# A nanobody against a Methanosarcinaceae histidine kinase

Target, a histidine kinase from Methanosarcinaceae (possibly a single domain): MKKFDINLESLINSSPIVIFLCKATENWPVELITENVRNFGHEVEEFTLRGVRYLDIVHPEDKEKVKEEVARCSEKGCAELTQEYRIFTASGEVRWVEVKVLIRRDENGRVSHYQGTLCDATQRKKAEESVQKALKKKNELKNIIKSSPVFVFLCKPEERWPVEFVSENITKLEYTPEDFTSGKIKFEDLIHPEDRKRIRSEVARFSREGYEECT

Starting nanobody, numbered sequentially along the chain: QVQLVESGGGLVQAGGSLRLSCAASGRRTFLYDFGWFRQAPGKEREIVGAINLDGDSTYYADSVRGRVTISRDYAQNTVYLQMNSLKPEDTAVYYCAAVFNLDEEPVLPQEEYDYWGQGTQVTVSS

Here is the predicted structure of the unmutated complex.
């Protein structure tokens, strides 16, 4: 019994990286795929016995792009490329994958096979989407503040309400943000003297009733 | 193993439009062809159209060609039949069906389809 062969299979199949070999013919028939394709709910026998091809599990919107990029690389004589695209799990869930492809050629120089590794990239792609969504929302808020007379202050809940942050549109009132953040001007200083007592009372009441703290 | 539920049927006046939906559930439904079939009272069930697993090859029966469109939404795992310019002759129970098929051309014979929905009634008044 070959200890080395058993240990290698165990290491490969416990890894998040699926190894595959496909023919470079229509829709890429699979000659080999490692058992850890079960991480996507698929079985090796789907490909090797039932004739499911590699491109059959690729999301239809991505399939043509995947084929075109590989074909382009092959025409330029590239030996390898990396792609990101979507595949289906057996249950129909969409997963992003990062795929590294080695282009194999026969003795006549014609492309014969695609060999590669496939790794789930879904968590990274979701994290990237969350960051971009947050940046878009930040830019929308920034534009609203710039285009309106609304001024935003973040104040400490201390005497006279020292200012930690103020929106840049405060320059419309002929101040700079530093006028406030340096401590030169407190938020209370902007309040008409006749209103200061009332506003202190309202702020104290909101604090007791559960306002969101400015931080 | 695959379940199909049709919806969107109802009463519509001639010349009107209707969109039928077929919600699919089960394993590997993205590898299936889907067909829409219909059965009018007293008639045999007939194909309306079919779509392959990739959504890029379709078939439409001559009686409906140019008036219907089949499409798939992979995120919702749903197949649609958009019917326009409806005629009283289109009155029937409409069935969604599915079969595992890896060929480019969709399966057309109804006896080759393994999974069927319960059907949804479409009635076109004159």
């Amino acid at each position: 019994m070959k200890k080395f062969d058993i240990n290698l299979e165990s290491l490969i199949n416990s890894s998040p990286i699926v190894i595959f070999l496909c023919k470079a013919t229509e829709n890429w028939p699979v000659e080999l795929i490692t058992e850890n394709v079960r991480n996507f709910g698929h079985e090796v026998e789907e490909f090797t016995l039932r004739g499911v091809r590699y491109l059959d599990i690729v999301h239809p919107e991505d399939k043509e792009k995947v084929k075109e990029e590989v074909a382009r690389c092959s025409e330029k004589g590239c030996a390898e490329l990396t792609q990101e695209y979507r595949i289906f799990t057996a249950s129909g869930e969409v997963r992003w994958v990062e795929v590294k492809v080695l282009i194999r050629r026969d003795e006549n120089g014609r492309v014969s096979h695609y060999q590669g590794t496939l790794c789930d990239a879904t968590q990274r792609k979701k994290a990237e989407e969350s960051v971009q969504k947050a940046l878009k929302k930040k830019n929308e808020l920034k534009n609203i503040i710039k285009s309106s007379p609304v001024f935003v202050f973040l104040c400490k809940p201390e005497e006279r309400w020292p200012v930690e942050f103020v929106s840049e549109n405060i320059t419309k009132l002929e101040y700079t943000p530093e006028d406030f953040t340096s401590g030169k001007i407190k938020f209370e200083d902007l309040i008409h003297p006749e209103d200061r007592k009332r506003i202190r009372s309202e702020v104290a009441r909101f604090s007791r009733e559960g306002y969101e703290e400015c931080t | 193993q695959v379940q199909l539920v049709e919806s969107g049927g109802g009463l519509v006046q001639a010349g009107g439009s209707l969109r039928l939906s077929c919600a699919a559930s089960g394993r590997r439904t993205f590898l299936y062809d889907f067909g829409w079939f219909r059965q009018a009272p007293g008639k045999e069930r007939e194909i309306v159209g079919a779509i392959n697993l990739d959504g890029d090859s379709t078939y439409y029966a001559d009686s409906v060609r140019g008036r219907v469109t089949i499409s798939r939404d992979y995120a919702q795992n749903t197949v649609y039949l958009q019917m326009n310019s409806l005629k009283p002759e289109d009155t029937a129970v409409y069935y969604c069906a599915a079969v595992f098929n890896l060929d480019e051309e969709p399966v057309l014979p109804q006896e080759e389809y393994d999974y069927w929905g319960q059907g949804t009634q479409v009635t076109v008044s004159s």

All structures and changes in binding described here were computed, and none was confirmed by measurement.

## The binding loops and their polar contacts

The first candidate combined R28S, D33T and V107P, which were predicted to be tolerated, with little change in binding. In the binder's CDR1, R28 had formed a salt bridge with target E46 and a backbone hydrogen bond with target A90. Serine kept the hydrogen bond, while binder R27 took over the bridge, plausibly compensating. Binder positions 33 and 107 had no steady contact before or after. The starting design remained the running best.

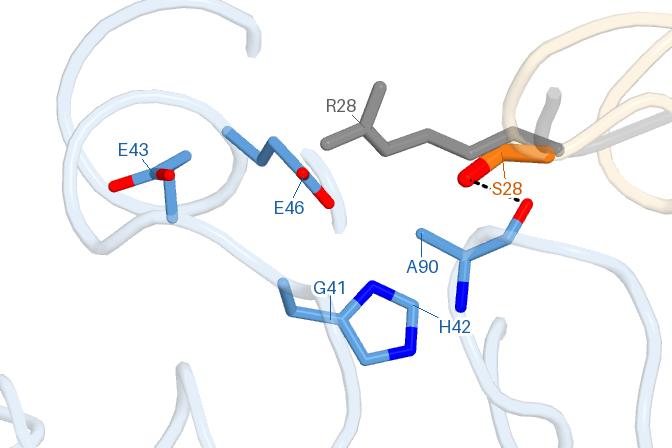
R28S near target G41, E46 and A90, with the old side chain gray, the new one orange and target residues blue. These views use one predicted model apiece and draw its polar contacts as dashes; a bond that most other predictions lack is treated as absent in the text.

With L53Y and D54I in CDR2 and L102E in CDR3, predicted binding was far weaker. Binder L53 had only grazed target D56, but D54 had paired with target K63, and L102 had rested against target V52. Losing a charge pair and placing a charge beside a hydrophobic residue could both have been costly, although the candidate could not be placed reliably on the target.

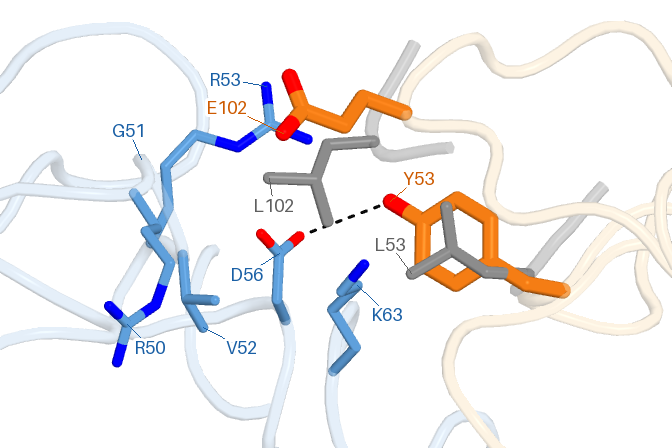
L102E and L53Y near target V52, R53 and D56.

R27D alone was predicted to be advantageous. Binder R27 had hydrogen-bonded to the backbone of target G41. The aspartate merely brushed target A90, and binder R28 acquired the G41 bond while keeping its other contacts. One arginine apparently served this site better than two neighbors of like charge. This candidate became the running best.

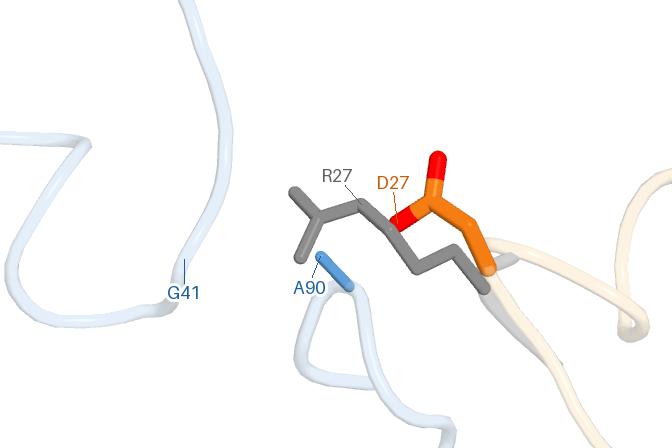
R27D near target G41 and A90.

On that background, R28S was predicted to be severely damaging. Binder R28 had engaged target G41, E46 and A90, and the serine version yielded no dependable model of the complex. Unlike the first candidate, it had no arginine at position 27 to inherit the salt bridge, which may explain the difference.

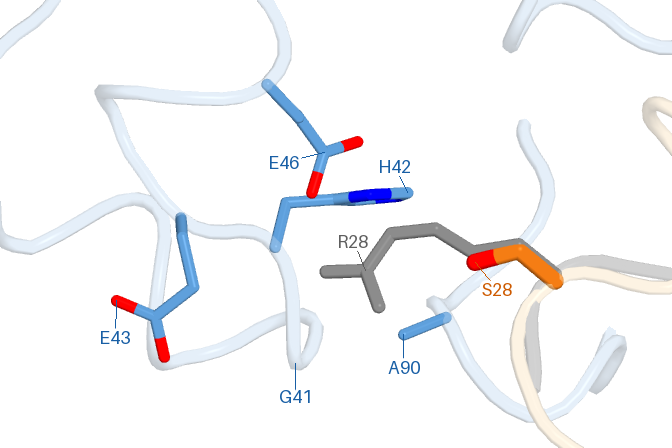
R28S overlaid on the earlier pose, near target G41, E46 and A90.

## The surface around target V52 and D56

Predicted binding was much weaker with L31N in CDR1. The leucine had lain against target V52 and D56, whereas asparagine hydrogen-bonded to the D56 backbone, and binder L102 gained contact with D56. In this setting, a polar bond seemed a poor exchange for hydrophobic packing.

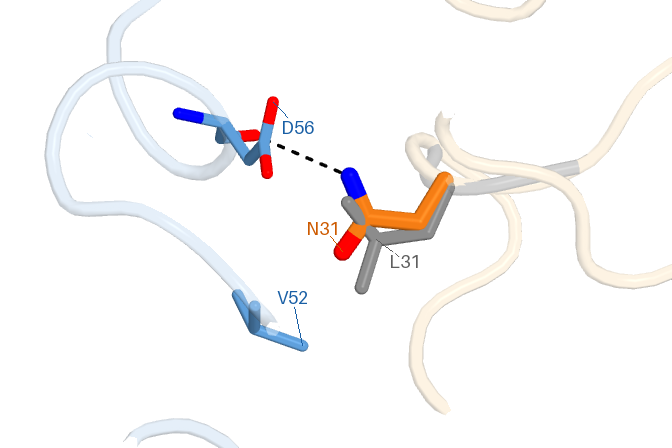
L31N near target V52 and D56.

Together, T29V, D33T and L53K were predicted to be highly advantageous. Where binder L53 had scarcely reached target D56, lysine lay along it and formed a salt bridge, despite approaching the like charge of target K63. Binder F30 lost contact with target T89, and binder positions 29 and 33 still made no steady contact. The bridge was the most visible explanation, but L53K was not tested alone. All three substitutions entered the running best.

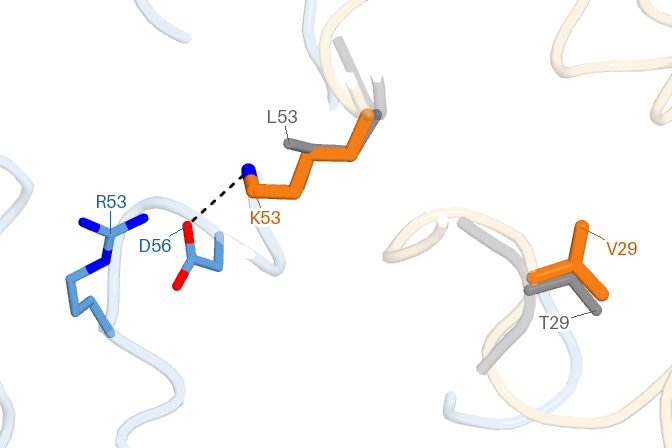
L53K and T29V, with target R53 and D56.

The next candidate carried R28P, F30N and L102V, and its predicted binding was far weaker. No trustworthy pose emerged. The substitutions removed the arginine that paired with target E46, replaced the ring lying against target I57, F88 and A90 with a small amide, and shortened the side chain beside target V52. Any of these could have contributed.

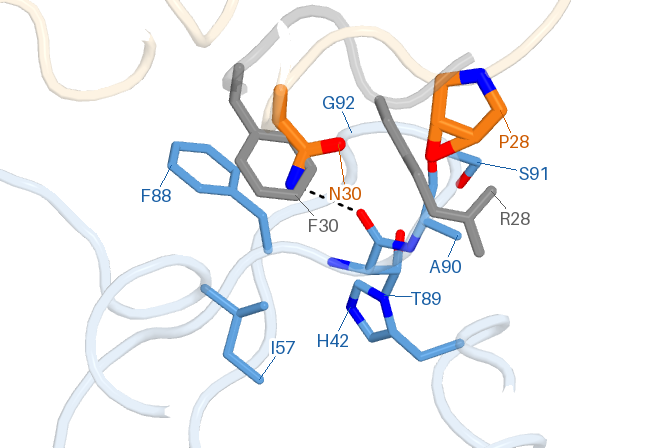
F30N and R28P, with target I57, F88 and A90.

D27W, F100R and L102D were jointly predicted to be very damaging. Binder positions 27 and 100 had made only glancing contacts. Now the tryptophan met target E46 and R50, and the arginine hydrogen-bonded to the R50 backbone. Binder D102 formed a salt bridge with target R53, but gave up leucine's contact with V52 and sat near the like charge of target D56. Binder R28 also lost its backbone bond to target A90, and packing by binder F30 and K53 diminished. The new contacts apparently could not repay these losses.

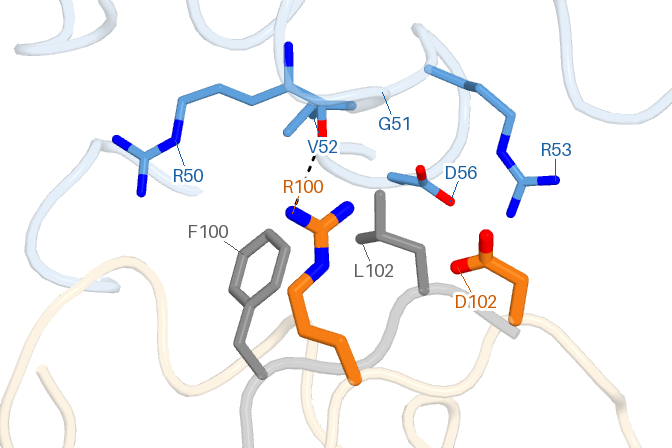
L102D and F100R near target R50, V52, R53 and D56.

## CDR1 against target F88 and A90

F30W by itself made predicted binding much weaker. The larger ring kept phenylalanine's contacts with target I57 and F88, reached H42 and hydrogen-bonded to the T89 backbone, but lost A90. This suggested a site sensitive to ring size and shape, although the contacts did not fully explain so large a penalty.

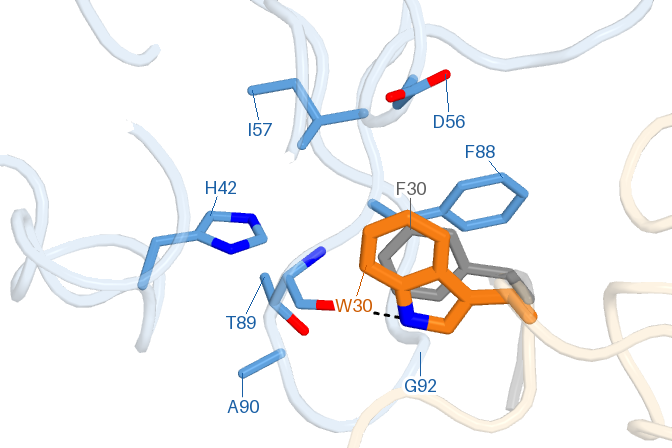
F30W among target H42, I57, F88, T89 and A90.

R28S, applied to the running best that now carried K53, was predicted to be damaging. Serine still hydrogen-bonded to the backbone of target A90 but no longer engaged G41 or E46, and binder F30 lost its contact with A90. Arginine's reach and charge appeared to support the neighboring ring as well.

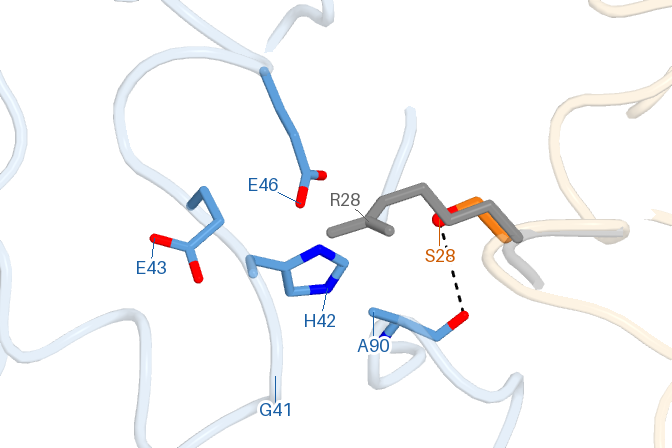
R28S near target G41, E46 and A90.

## CDR2 at target L55 to K63, and the adjoining loops

Predicted binding was stronger when L31N was paired with D54W. Binder D54 had touched target P60 and formed a salt bridge with K63. Tryptophan gave up the bridge but spread across target L55, D56, P60 and K63, as a broad ring can over proline and the aliphatic parts of charged residues. Binder K53 gained a hydrogen bond to the D56 backbone and no longer crowded the charge of K63. Binder N31 only skimmed target V52 and D56. Since L31N alone had fared badly, tryptophan was the likelier source of the gain, though the background had also changed. Both substitutions joined the running best.

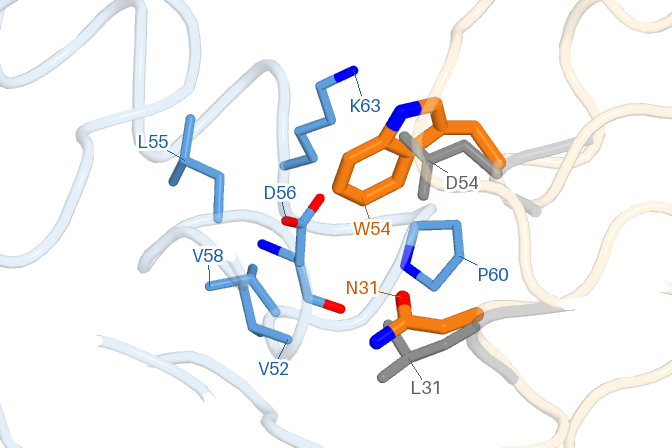
D54W and L31N near target V52, L55, D56, P60 and K63.

The combination of D27L, F30L and L102P was predicted to be severely damaging, and its position on the target was uncertain. Binder D27 had contributed little direct contact. Leucine, however, lacked the flat ring that F30 had set against target I57, F88, A90 and G92. Proline may also have disturbed the backbone hydrogen bond from binder position 102 to target R53.

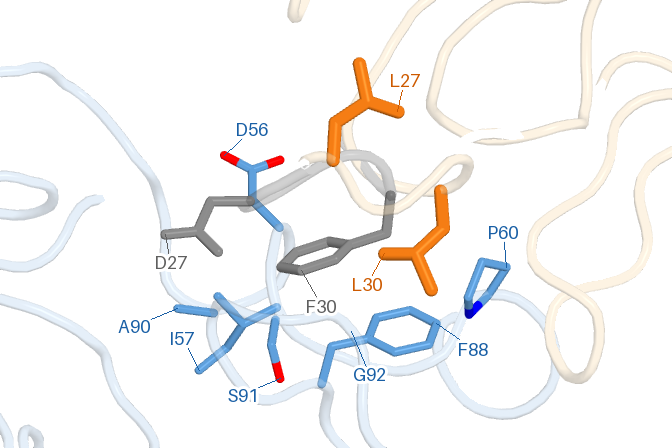
F30L and D27L overlaid on the earlier pose, with target I57, F88, A90 and G92.

For D27I, F30W and F100L, predicted binding was far weaker, with no reliable model to inspect. Binder D27 had lightly touched target A90 and S91, and binder F100 had grazed V52. F30W had already been costly alone and was therefore the main suspect.

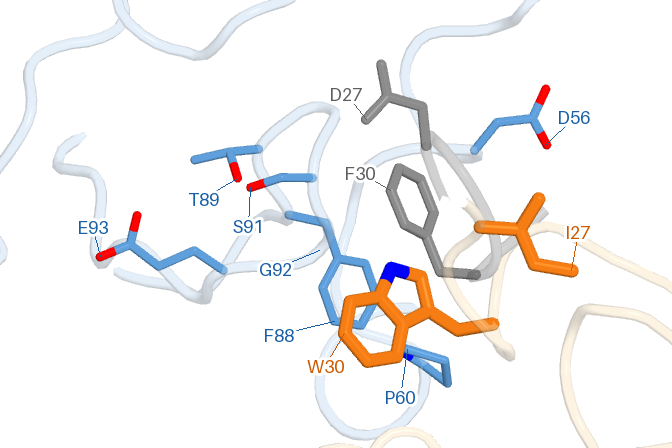
F30W and D27I overlaid on the earlier pose, with target F88, T89, S91 and G92.

## The CDR1 and CDR2 footprints

A candidate bearing R28S, F30Y and W54D had much weaker predicted binding. Serine touched target S91 in place of all the arginine's contacts. Tyrosine retained target F88 and G92 but lost I57 and A90, perhaps because its hydroxyl fitted poorly. Aspartate restored the salt bridge to target K63 but surrendered L55 and D56, and binder K53 lost its backbone bond to D56. With both loops altered, no single substitution could be blamed.

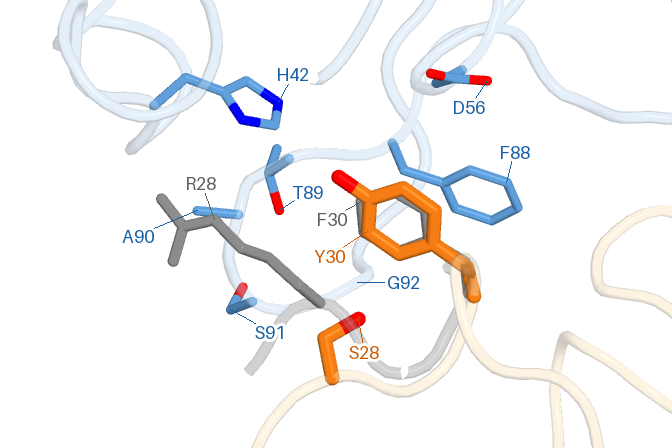
F30Y and R28S near target F88, A90, S91 and G92.

G26L with F30D was predicted to be very damaging. The binder adopted a different pose, in which D30 hydrogen-bonded to the backbone of target A79 and E80, away from the site F30 had occupied. Binder G26 had grazed target S91, whereas leucine found no steady partner. A carboxylate was probably ill suited to the hydrophobic site, though losing glycine's flexibility may also have mattered.

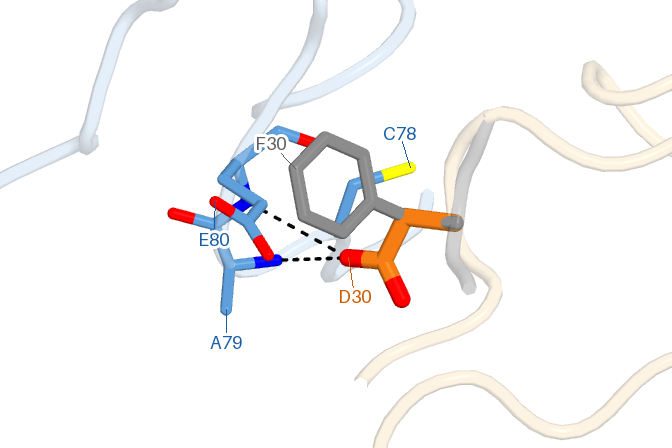
F30D near target C78, A79 and E80, with the old binder overlaid on the new pose.

R28S and W54D together gave weaker predicted binding. Serine kept only the backbone bond to target A90, and aspartate traded tryptophan's broad contact for the salt bridge with target K63. Binder F30 lost A90, and binder K53 lost its backbone bond to target D56. Because F30 was retained here, the milder penalty hinted that F30Y had added to the earlier one.

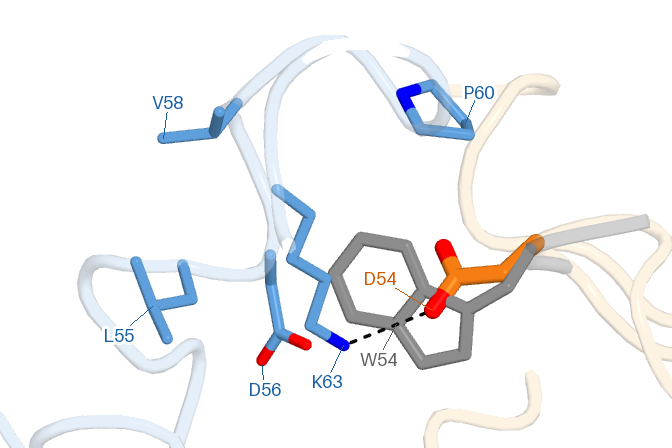
W54D near target L55, D56, P60 and K63.

R28S alone was predicted to be damaging to this running best too. The backbone bond to target A90 survived, but the links to G41 and E46 disappeared, as did the contact between binder F30 and A90. The penalty was of the same order as with W54D included, leaving tryptophan's separate contribution uncertain.

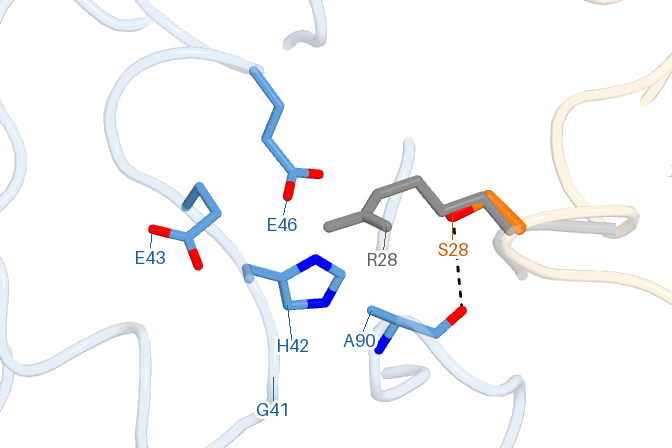
R28S beside target G41, E46 and A90.

## The complete interface

The best design overall carried R27D, T29V, L31N, D33T, L53K and D54W. Its predicted binding was far stronger than that of the starting nanobody, and its interface was modelled with confidence.

Final sequence: QVQLVESGGGLVQAGGSLRLSCAASGDRVFNYTFGWFRQAPGKEREIVGAINKWGDSTYYADSVRGRVTISRDYAQNTVYLQMNSLKPEDTAVYYCAAVFNLDEEPVLPQEEYDYWGQGTQVTVSS

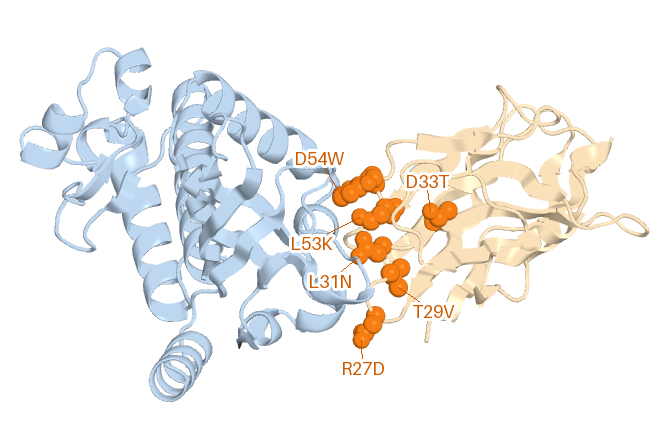
The final complex, with the target pale blue, the binder pale orange and side chains that differ from the start as orange spheres.

In CDR1, the predictions favored arginine at binder position 28, long enough to reach target G41 and E46 while its backbone bonded to A90. They favored phenylalanine at position 30, against target I57, F88, A90 and G92. In CDR2, they favored lysine at 53 to pair with target D56 and a broad aromatic at 54 to cover L55, D56, P60 and K63, although neither was tested alone. In CDR3, leucine at 102 suited target V52 and D56, with its backbone bonded to R53. Binder Y74, against target P60 and F88, and binder E104, paired with target K63 but near the like charge of E26, were never varied.

The predictions argued against removing R28 without another cation to meet target E46, and against enlarging F30. Every other replacement of F30, and every replacement of L102, also belonged to a much weaker predicted binder, though always alongside other substitutions. L31N was disfavored alone and accepted only in a design with K53 and W54. New polar contacts were generally not favored when they cost the established fit of CDR1.